Side-chain replacements in a minibinder against ribosome-binding factor A

The target is ribosome-binding factor A from unclassified Pelagibacteraceae, or possibly one domain of it: MDNKPSFRTKKVELSIKRLVSEYLVTQKDYLLKFPTVRFEITEVKVSKDLRFAKIYLIHNISEEDFKEFNKLYLREIQSLIARTLTSKYTPKISLIFDESFQESLKVQSLLDKL

The starting design is a minibinder of 69 residues: NLEGLSPEERVEELERRRAVRPLRRRSNTLNRQLRAVREDPDASPADYDAIHSGFKAIADSLEAIIAAM

Modelled complex:
């Protein structure tokens, strides 16, 4: 049996991506505070020891509003992951704005107009 | 599609395509670099900053081309 670290972290990454994406689609309470926001999870990277997870996403709100979103909802997302993952350790998550990916999408949008 | 364009419009469209081609190539290169940086455990904030700056420069150039249309 091949227990490569990348295989195990990949499984956890995919699980977290699914859980957080589903949370954002089904739990709409944040739209009361941020009525126009749209999030998309672009990538999840989990540390080799499975203790930390960076959740990269793009959004259409200000940095200040994104900080407020984190203040209000990050703990709830962390709790969702904790009670849903079956592993002994639950990675501590952070939500990170994916600037480079968002800019790449802007470039693609502009190219599509030409 | 050049069909239906006047001779003057056709020249402008071809010049536009010539200007866009290198920007499209750079965009493709930057997308490959972003993917590689994401998979590199030794990647630094500077690597991400360079990629972001590259995309922004391409976007600025494309916006200028679009504005000239």
């Amino acid at each position: 049996m091949d227990n490569k670290p990348s295989f195990r972290t990949k499984k956890v990454e995919l699980s977290i991506k699914r859980l957080v994406s589903e949370y954002l689609v089904t739990q709409k309470d944040y739209l009361l505070k941020f009525p126009t926001v749209r999030f998309e999870i672009t990538e999840v990277k989990v540390s080799k020891d499975l203790r930390f997870a960076k959740i990269y996403l793009i959004h259409n709100i200000s940095e200040e509003d994104f900080k407020e979103f984190n203040k209000l909802y990050l703990r709830e997302i962390q709790s969702l992951i904790a009670r849903t993952l079956t592993s002994k350790y639950t990675p501590k998550i952070s939500l990170i704005f994916d600037e480079s990916f968002q800019e790449s999408l802007k470039v693609q949008s502009l190219l599509d107009k030409l | 599609n050049l069909e239906g364009l006047s001779p003057e419009e056709r020249v402008e469209e071809l010049e536009r395509r010539r200007a866009v081609r290198p920007l499209r190539r750079r965009s493709n290169t930057l997308n490959r670099q972003l993917r590689a940086v994401r998979e590199d455990p030794d990647a630094s904030p500077a690597d991400y900053d360079a990629i972001h700056s590259g995309f922004k420069a391409i976007a600025d150039s494309l916006e200028a081309i679009i504005a000239a249309m």

The site comprises the target's C-terminal helix and the neighbouring strands and loops. Toward the end of that helix, target V107, L110, L111 and L114 form a nonpolar surface, covered by F55, I58, L62, I65 and I66 from binder helix 2 and by R16, V20 and R24 from binder helix 1. The other end of the site is more polar. There binder H52 lies against target E99 and E103, and binder R38 forms salt bridges with target E43 and D98.

All structures and binding outcomes here are computational estimates, and none has been measured. Each design makes its replacements in the running best, which at first is the starting binder.

1. S27L, in helix 1, leaves computed binding about the same. Serine only grazes target V107 and L111, whereas leucine rests against V107. Elsewhere, binder N31 and H52 gain hydrogen bonds to target S104 and S100, respectively, while binder Y48 loses its bond to S100 and some packing shifts. These gains and losses may cancel, and the replacement is not kept.

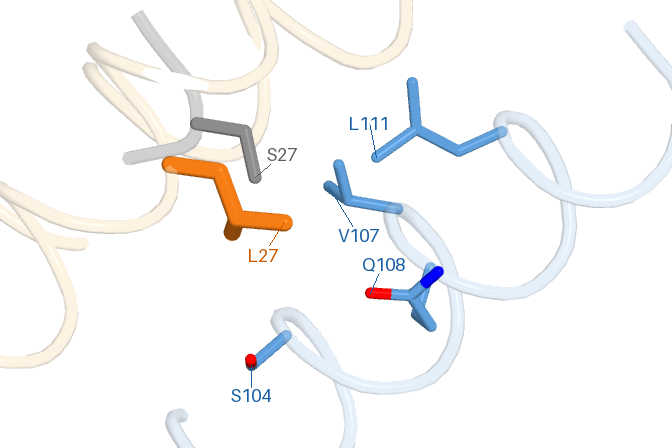
S27L is shown with target S104, V107, Q108 and L111, with the old side chain gray, the new one orange and the target's residues blue. In every panel, a dashed line is a polar contact in that particular model; the text follows the consensus of the predictions, so the two can differ.

2. R38N in helix 1 and L62F in helix 2 together come out far behind in the prediction. In the running best, R38 pairs with target E43 and D98, and L62 sits against target L110 and L111. The variant cannot be placed reliably on the target, so its contacts are unknown. Asparagine may be too short to reach the acids, or phenylalanine too bulky for the leucine's space, but neither can be blamed separately. Both are dropped.

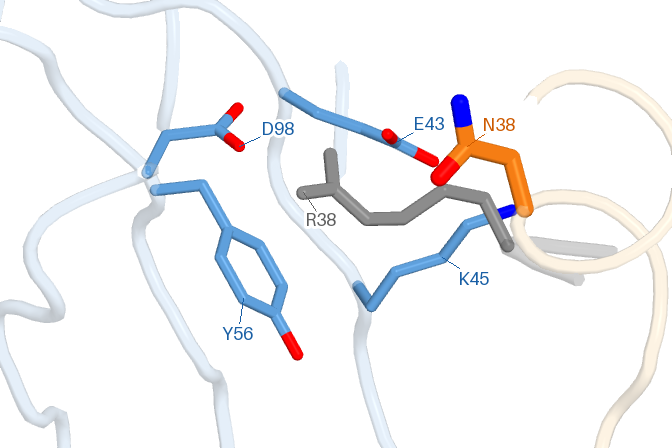
R38N is shown near target E43, K45, Y56 and D98, with the variant laid onto the earlier design's pose.

3. With R38H and A59M, the prediction is level with the running best. Histidine stays against target E43, trading the salt bridges for a hydrogen bond to D98 and a backbone hydrogen bond to K45. In helix 2, alanine meets only target K106, while methionine also reaches E103, V107 and L110. Among other shifts, binder E63 loses its salt bridge to K106. Either replacement could mask an effect of the other, and neither is retained.

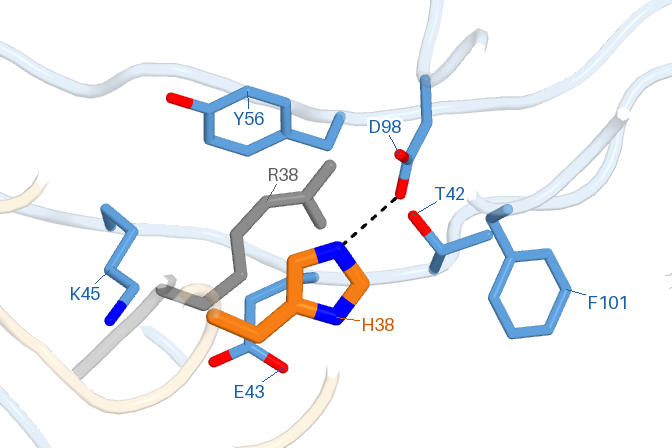
R38H appears among target T42, E43, K45, Y56, D98 and F101.

4. R24M and F55H give a poorer predicted binder. Methionine in helix 1 lies on target L111 just as arginine does. In helix 2, histidine keeps the phenylalanine's contacts with target E103 and S104 but loses V107. A smaller, more polar ring plausibly covers this nonpolar spot less well, although the paired design cannot establish that as the cause. The starting design stands.

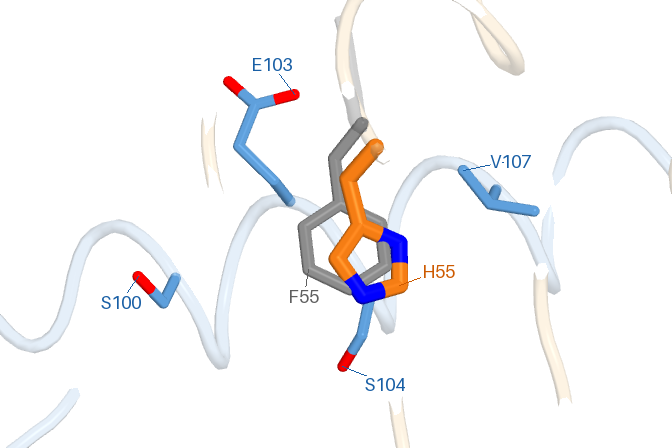
F55H is drawn beside target S100, E103, S104 and V107.

5. I58F, in helix 2, makes no appreciable difference to computed binding. Both side chains touch target V107. Around the larger ring, binder L62 gains contact with V107 as binder F55 loses it, and binder R24 gains a salt bridge to target D112 while binder Y48 loses its hydrogen bond. The bulk seems merely to redistribute contacts, so I58 stays.

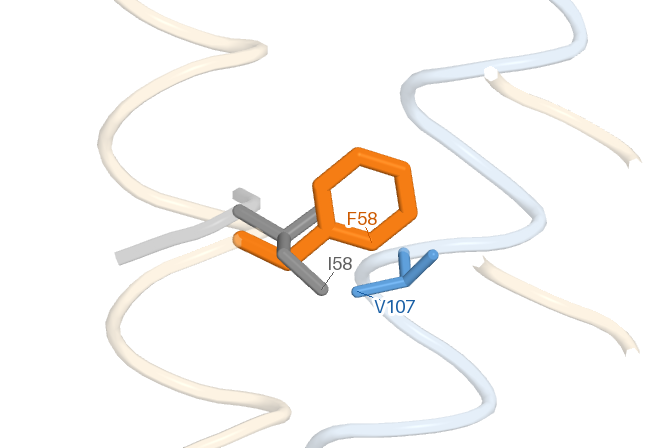
I58F is shown with target V107.

6. E13R, in helix 1, comes out even in the prediction. Neither glutamate nor arginine holds a lasting contact with the target, which probably explains why a full charge reversal matters so little. The running best is unchanged.

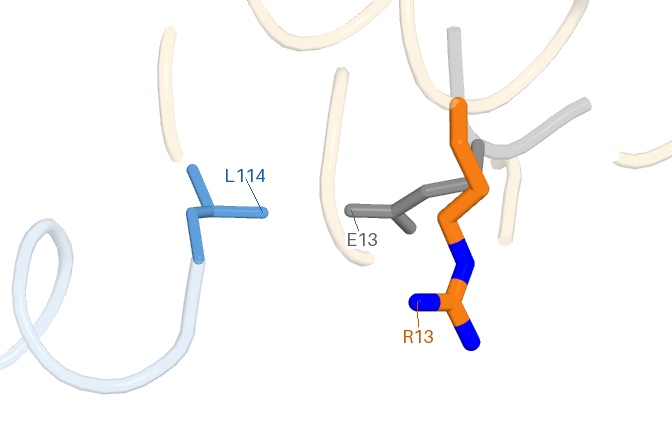
E13R is pictured with target L114.

7. After S27E, computed binding is again about the same. Glutamate lies against target V107, which serine only brushes, and binder R16 loses touch with target L114. Since leucine and glutamate both reach V107 without benefit, extra contact from this position appears to add little. Serine is retained.

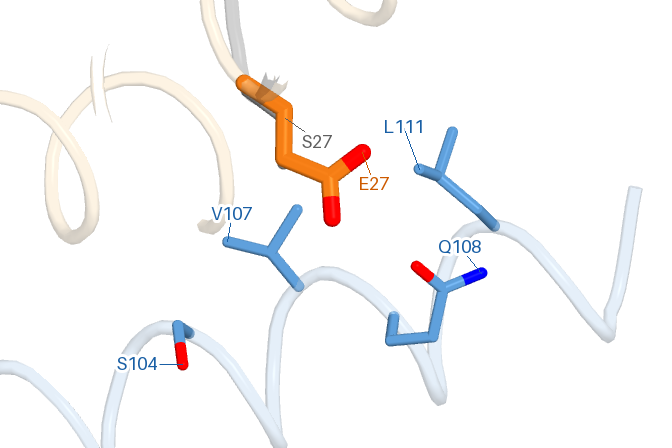
S27E appears beside target S104, V107, Q108 and L111.

8. D47E, in helix 2, yields a comparable predicted binder. The replacement preserves the negative charge and adds a methylene group, but neither side chain engages the target consistently. It is not carried forward.

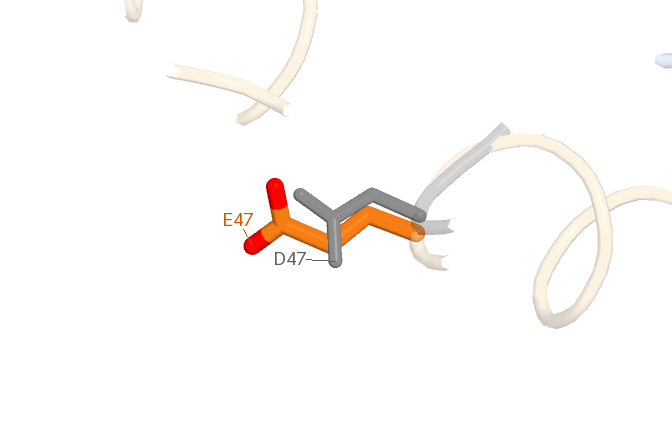
D47E is shown with the old binder laid onto the new pose and no target residue near enough to draw.

9. M69E, at the binder's C terminus, neither raises nor lowers computed binding appreciably. Methionine and glutamate both just skim target L114, so the added charge probably remains in solvent. Binder Y48 loses its backbone hydrogen bond to target S100 at no evident cost. M69 stays.

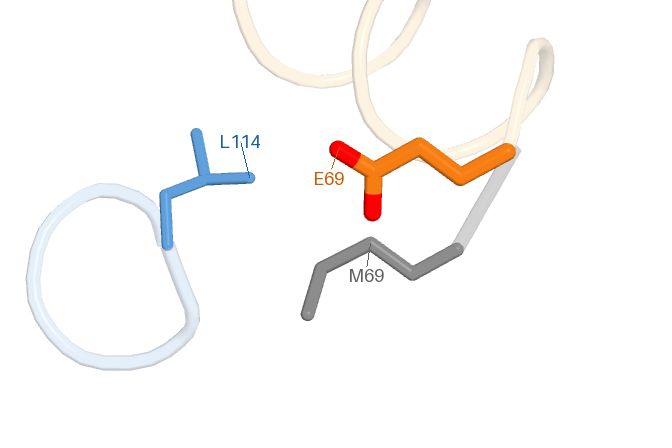
M69E is drawn with target L114.

10. I65Y, late in helix 2, roughly ties with the running best in the prediction. Tyrosine takes over the isoleucine's contact with target L114, while the neighbouring binder I66 loses target L110 and K113. This edge of the interface seems to accommodate a ring without rewarding it, and the replacement is set aside.

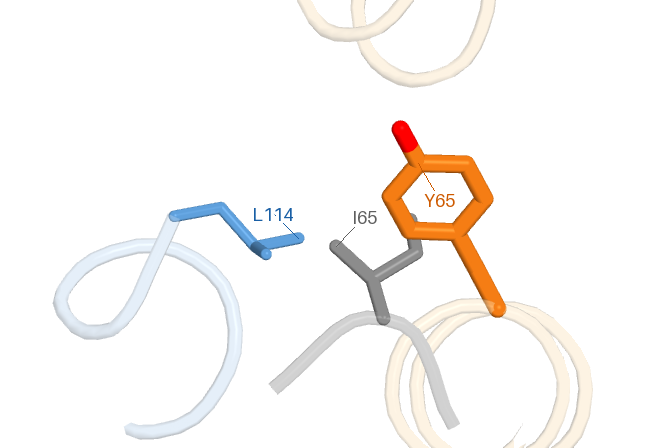
I65Y is shown next to target L114.

11. With P45D, near the start of helix 2, computed binding goes up. Proline has no stable partner on the target, whereas aspartate forms a salt bridge with K54 on a target strand. Nearby, binder V37 and D40 gain backbone hydrogen bonds to target K45, and binder D42 pairs with target K48, although distant binder R16 loses target L114. An acid suits this lysine-rich surface, and removing the rigid proline may also help the adjacent loop settle. This design becomes the running best.

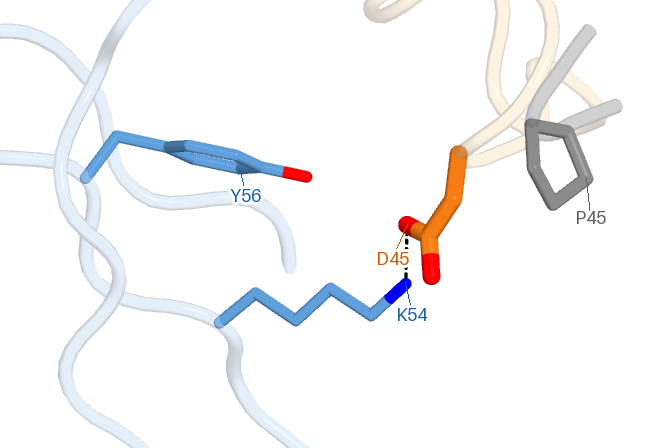
P45D appears with target K54 and Y56.

12. A43Q, in the loop between the binder's helices, falls behind the new running best in the prediction. Alanine lightly touches target K45, and glutamine is only marginally in contact with target Y56. The backbone hydrogen bonds from binder V37 and D40 to target K45 disappear, as does the salt bridge between binder R38 and target E43. The longer side chain probably disturbs the seating of the loop, so alanine is kept.

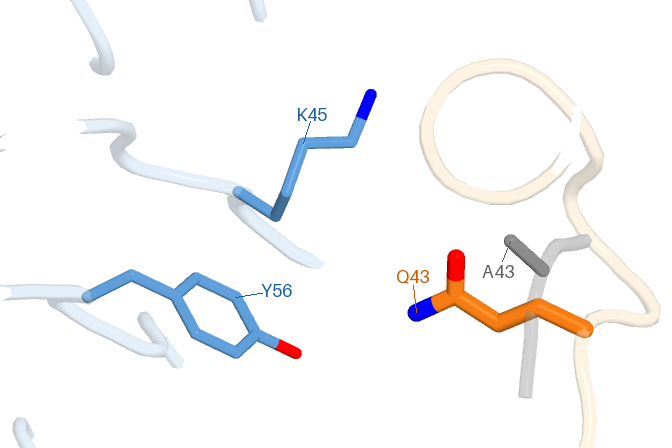
A43Q is pictured beside target K45 and Y56.

13. I58V holds computed binding about steady. Valine is a carbon shorter than isoleucine but still reaches target V107. Taken with I58F, this suggests that the position accepts nonpolar side chains of quite different sizes. The P45D design remains the running best.

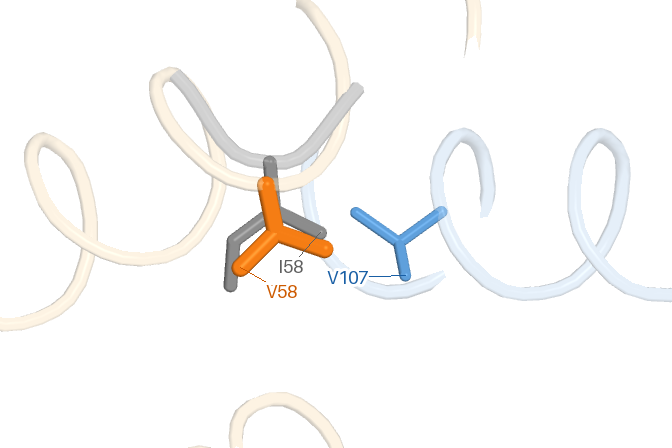
I58V is drawn with target V107.

14. V37Y in helix 1 and H52T in helix 2 make a better predicted binder. Tyrosine preserves the backbone hydrogen bond to target K45, lies against K45 and Y56, and hydrogen-bonds to Y56. Threonine stays against target E99 and S100 but gives up the histidine's hydrogen bonds to them and its contact with E103. Binder Y48 exchanges a hydrogen bond to target E43 for bonds to D98 and the backbone of E99 and S100, while binder R38 loses its salt bridge to E43 and its contact with F101. The gain could come from tyrosine covering the strands, from threonine making room for Y48, or from both. The two replacements are carried forward together.

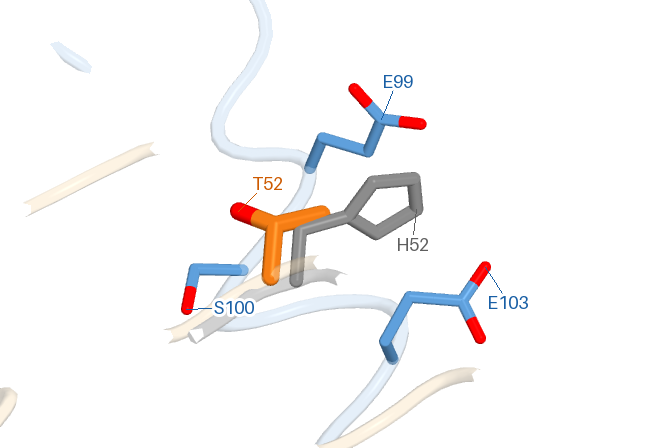
H52T is shown with target E99, S100 and E103.

15. For E63R, in helix 2, the prediction is essentially unchanged. Arginine still leans on target L110, but the salt bridge to target K106 is gone, and binder A59 also loses K106. That ion pair apparently contributes little, perhaps because water competes for it. E63 stays.

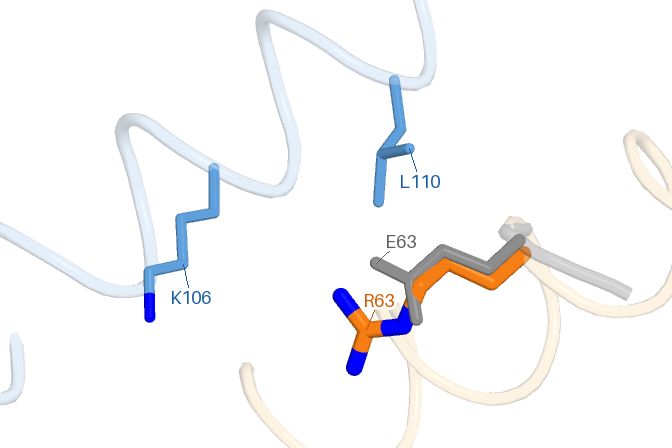
E63R appears beside target K106 and L110.

16. R38Y comes out ahead in the prediction. Tyrosine lies on target E43 as arginine does and makes a hydrogen bond to target D98 in place of the salt bridge, while binder L34 gains contact with target F101. A neutral ring may fit better where the acids adjoin target K45. Histidine makes similar contacts in design 3 without a gain, but it is smaller and comes with A59M in a different background. Y38 joins the running best.

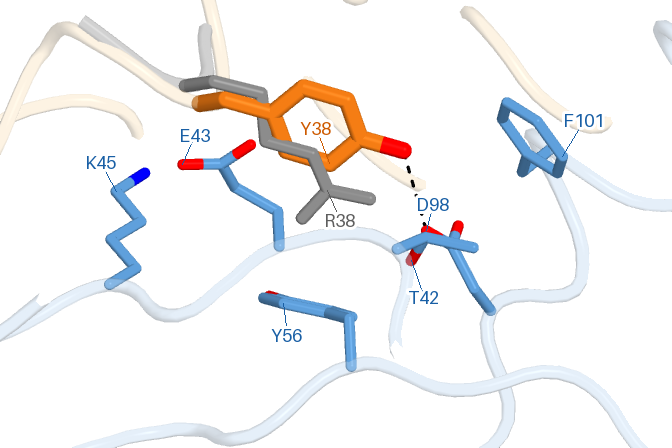
R38Y is drawn among target T42, E43, K45, Y56, D98 and F101.

17. E63Y produces a predicted binder on a par with the running best. Tyrosine gives up the salt bridge to target K106 and scarcely reaches L110. Binder K56 and A59 lose some packing, while binder V20 gains contact with target L114. The ion pair again looks dispensable, but the replacement offers no advantage and is not kept.

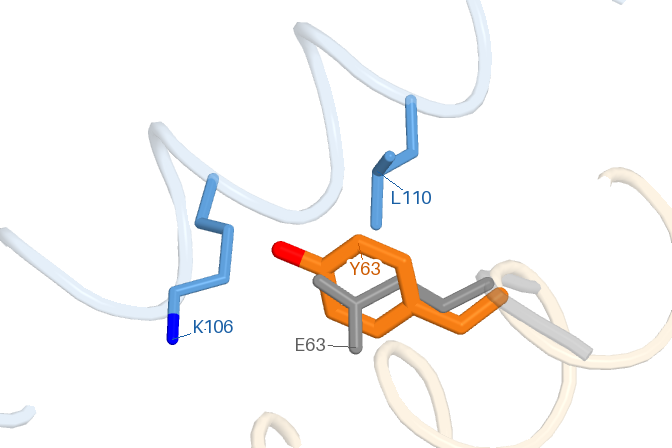
E63Y is pictured with target K106 and L110.

18. V20S, in helix 1, leaves computed binding much as it is. In the running best, valine has only glancing contact with target L111 and L114, and serine retains a slight touch on L114. Binder I65 slips off L114 and binder K56 packs less on target E99, without apparent penalty. The position seems peripheral, and valine is retained.

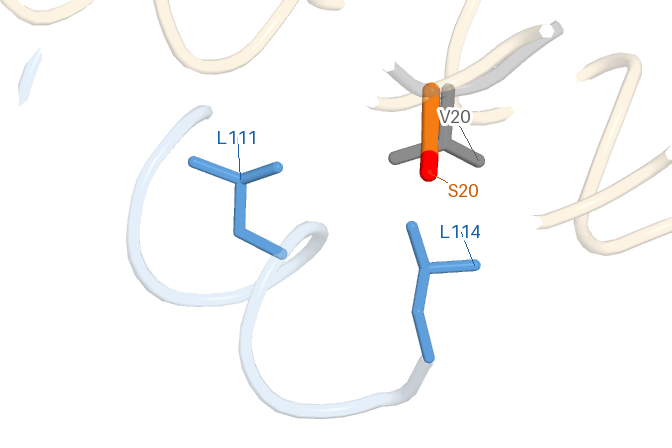
V20S is shown near target L111 and L114.

The best of the series is design 16, which carries V37Y, R38Y, P45D and H52T and comes out far ahead of the start in the prediction. Its interface is modelled with confidence, and its sequence is: NLEGLSPEERVEELERRRAVRPLRRRSNTLNRQLRAYYEDPDASDADYDAITSGFKAIADSLEAIIAAM

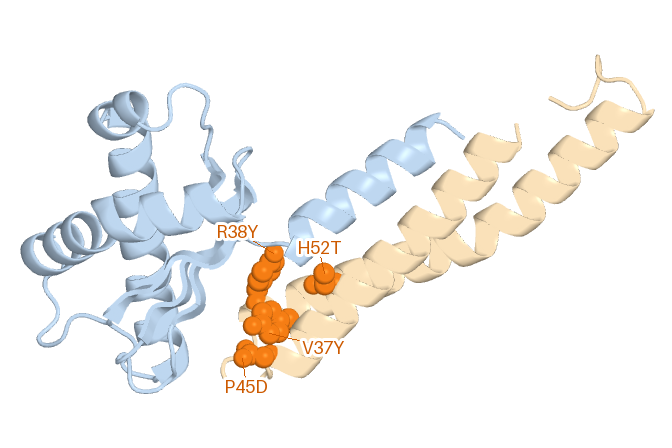
The whole final complex is shown with the target pale blue, the binder pale orange and the side chains that differ from the start as orange spheres.

Against this target, the predictions favor a binder that covers the C-terminal helix and also engages the adjacent strands. Along the helix, nonpolar binder F55, I58, L62, I65 and I66 cover target V107 through L114. Positions 58 and 65 tolerate changes in size, whereas F55 and L62 are safer left alone, although each is replaced only as part of a pair.

At the polar end, the predictions favor an acid at binder position 45 facing target K54, supported by binder D42 facing target K48. They also favor tyrosines at binder positions 37, 38 and 48, which combine packing with hydrogen bonds to target Y56 or D98, together with threonine at 52, whose contribution is not separated from that of Y37.

The changes to avoid are a longer side chain such as glutamine at binder loop position 43, and the pairs R38N with L62F and R24M with F55H. The replacements tried at binder positions 13, 20, 27, 47, 63 and 69 do little to computed binding in either direction.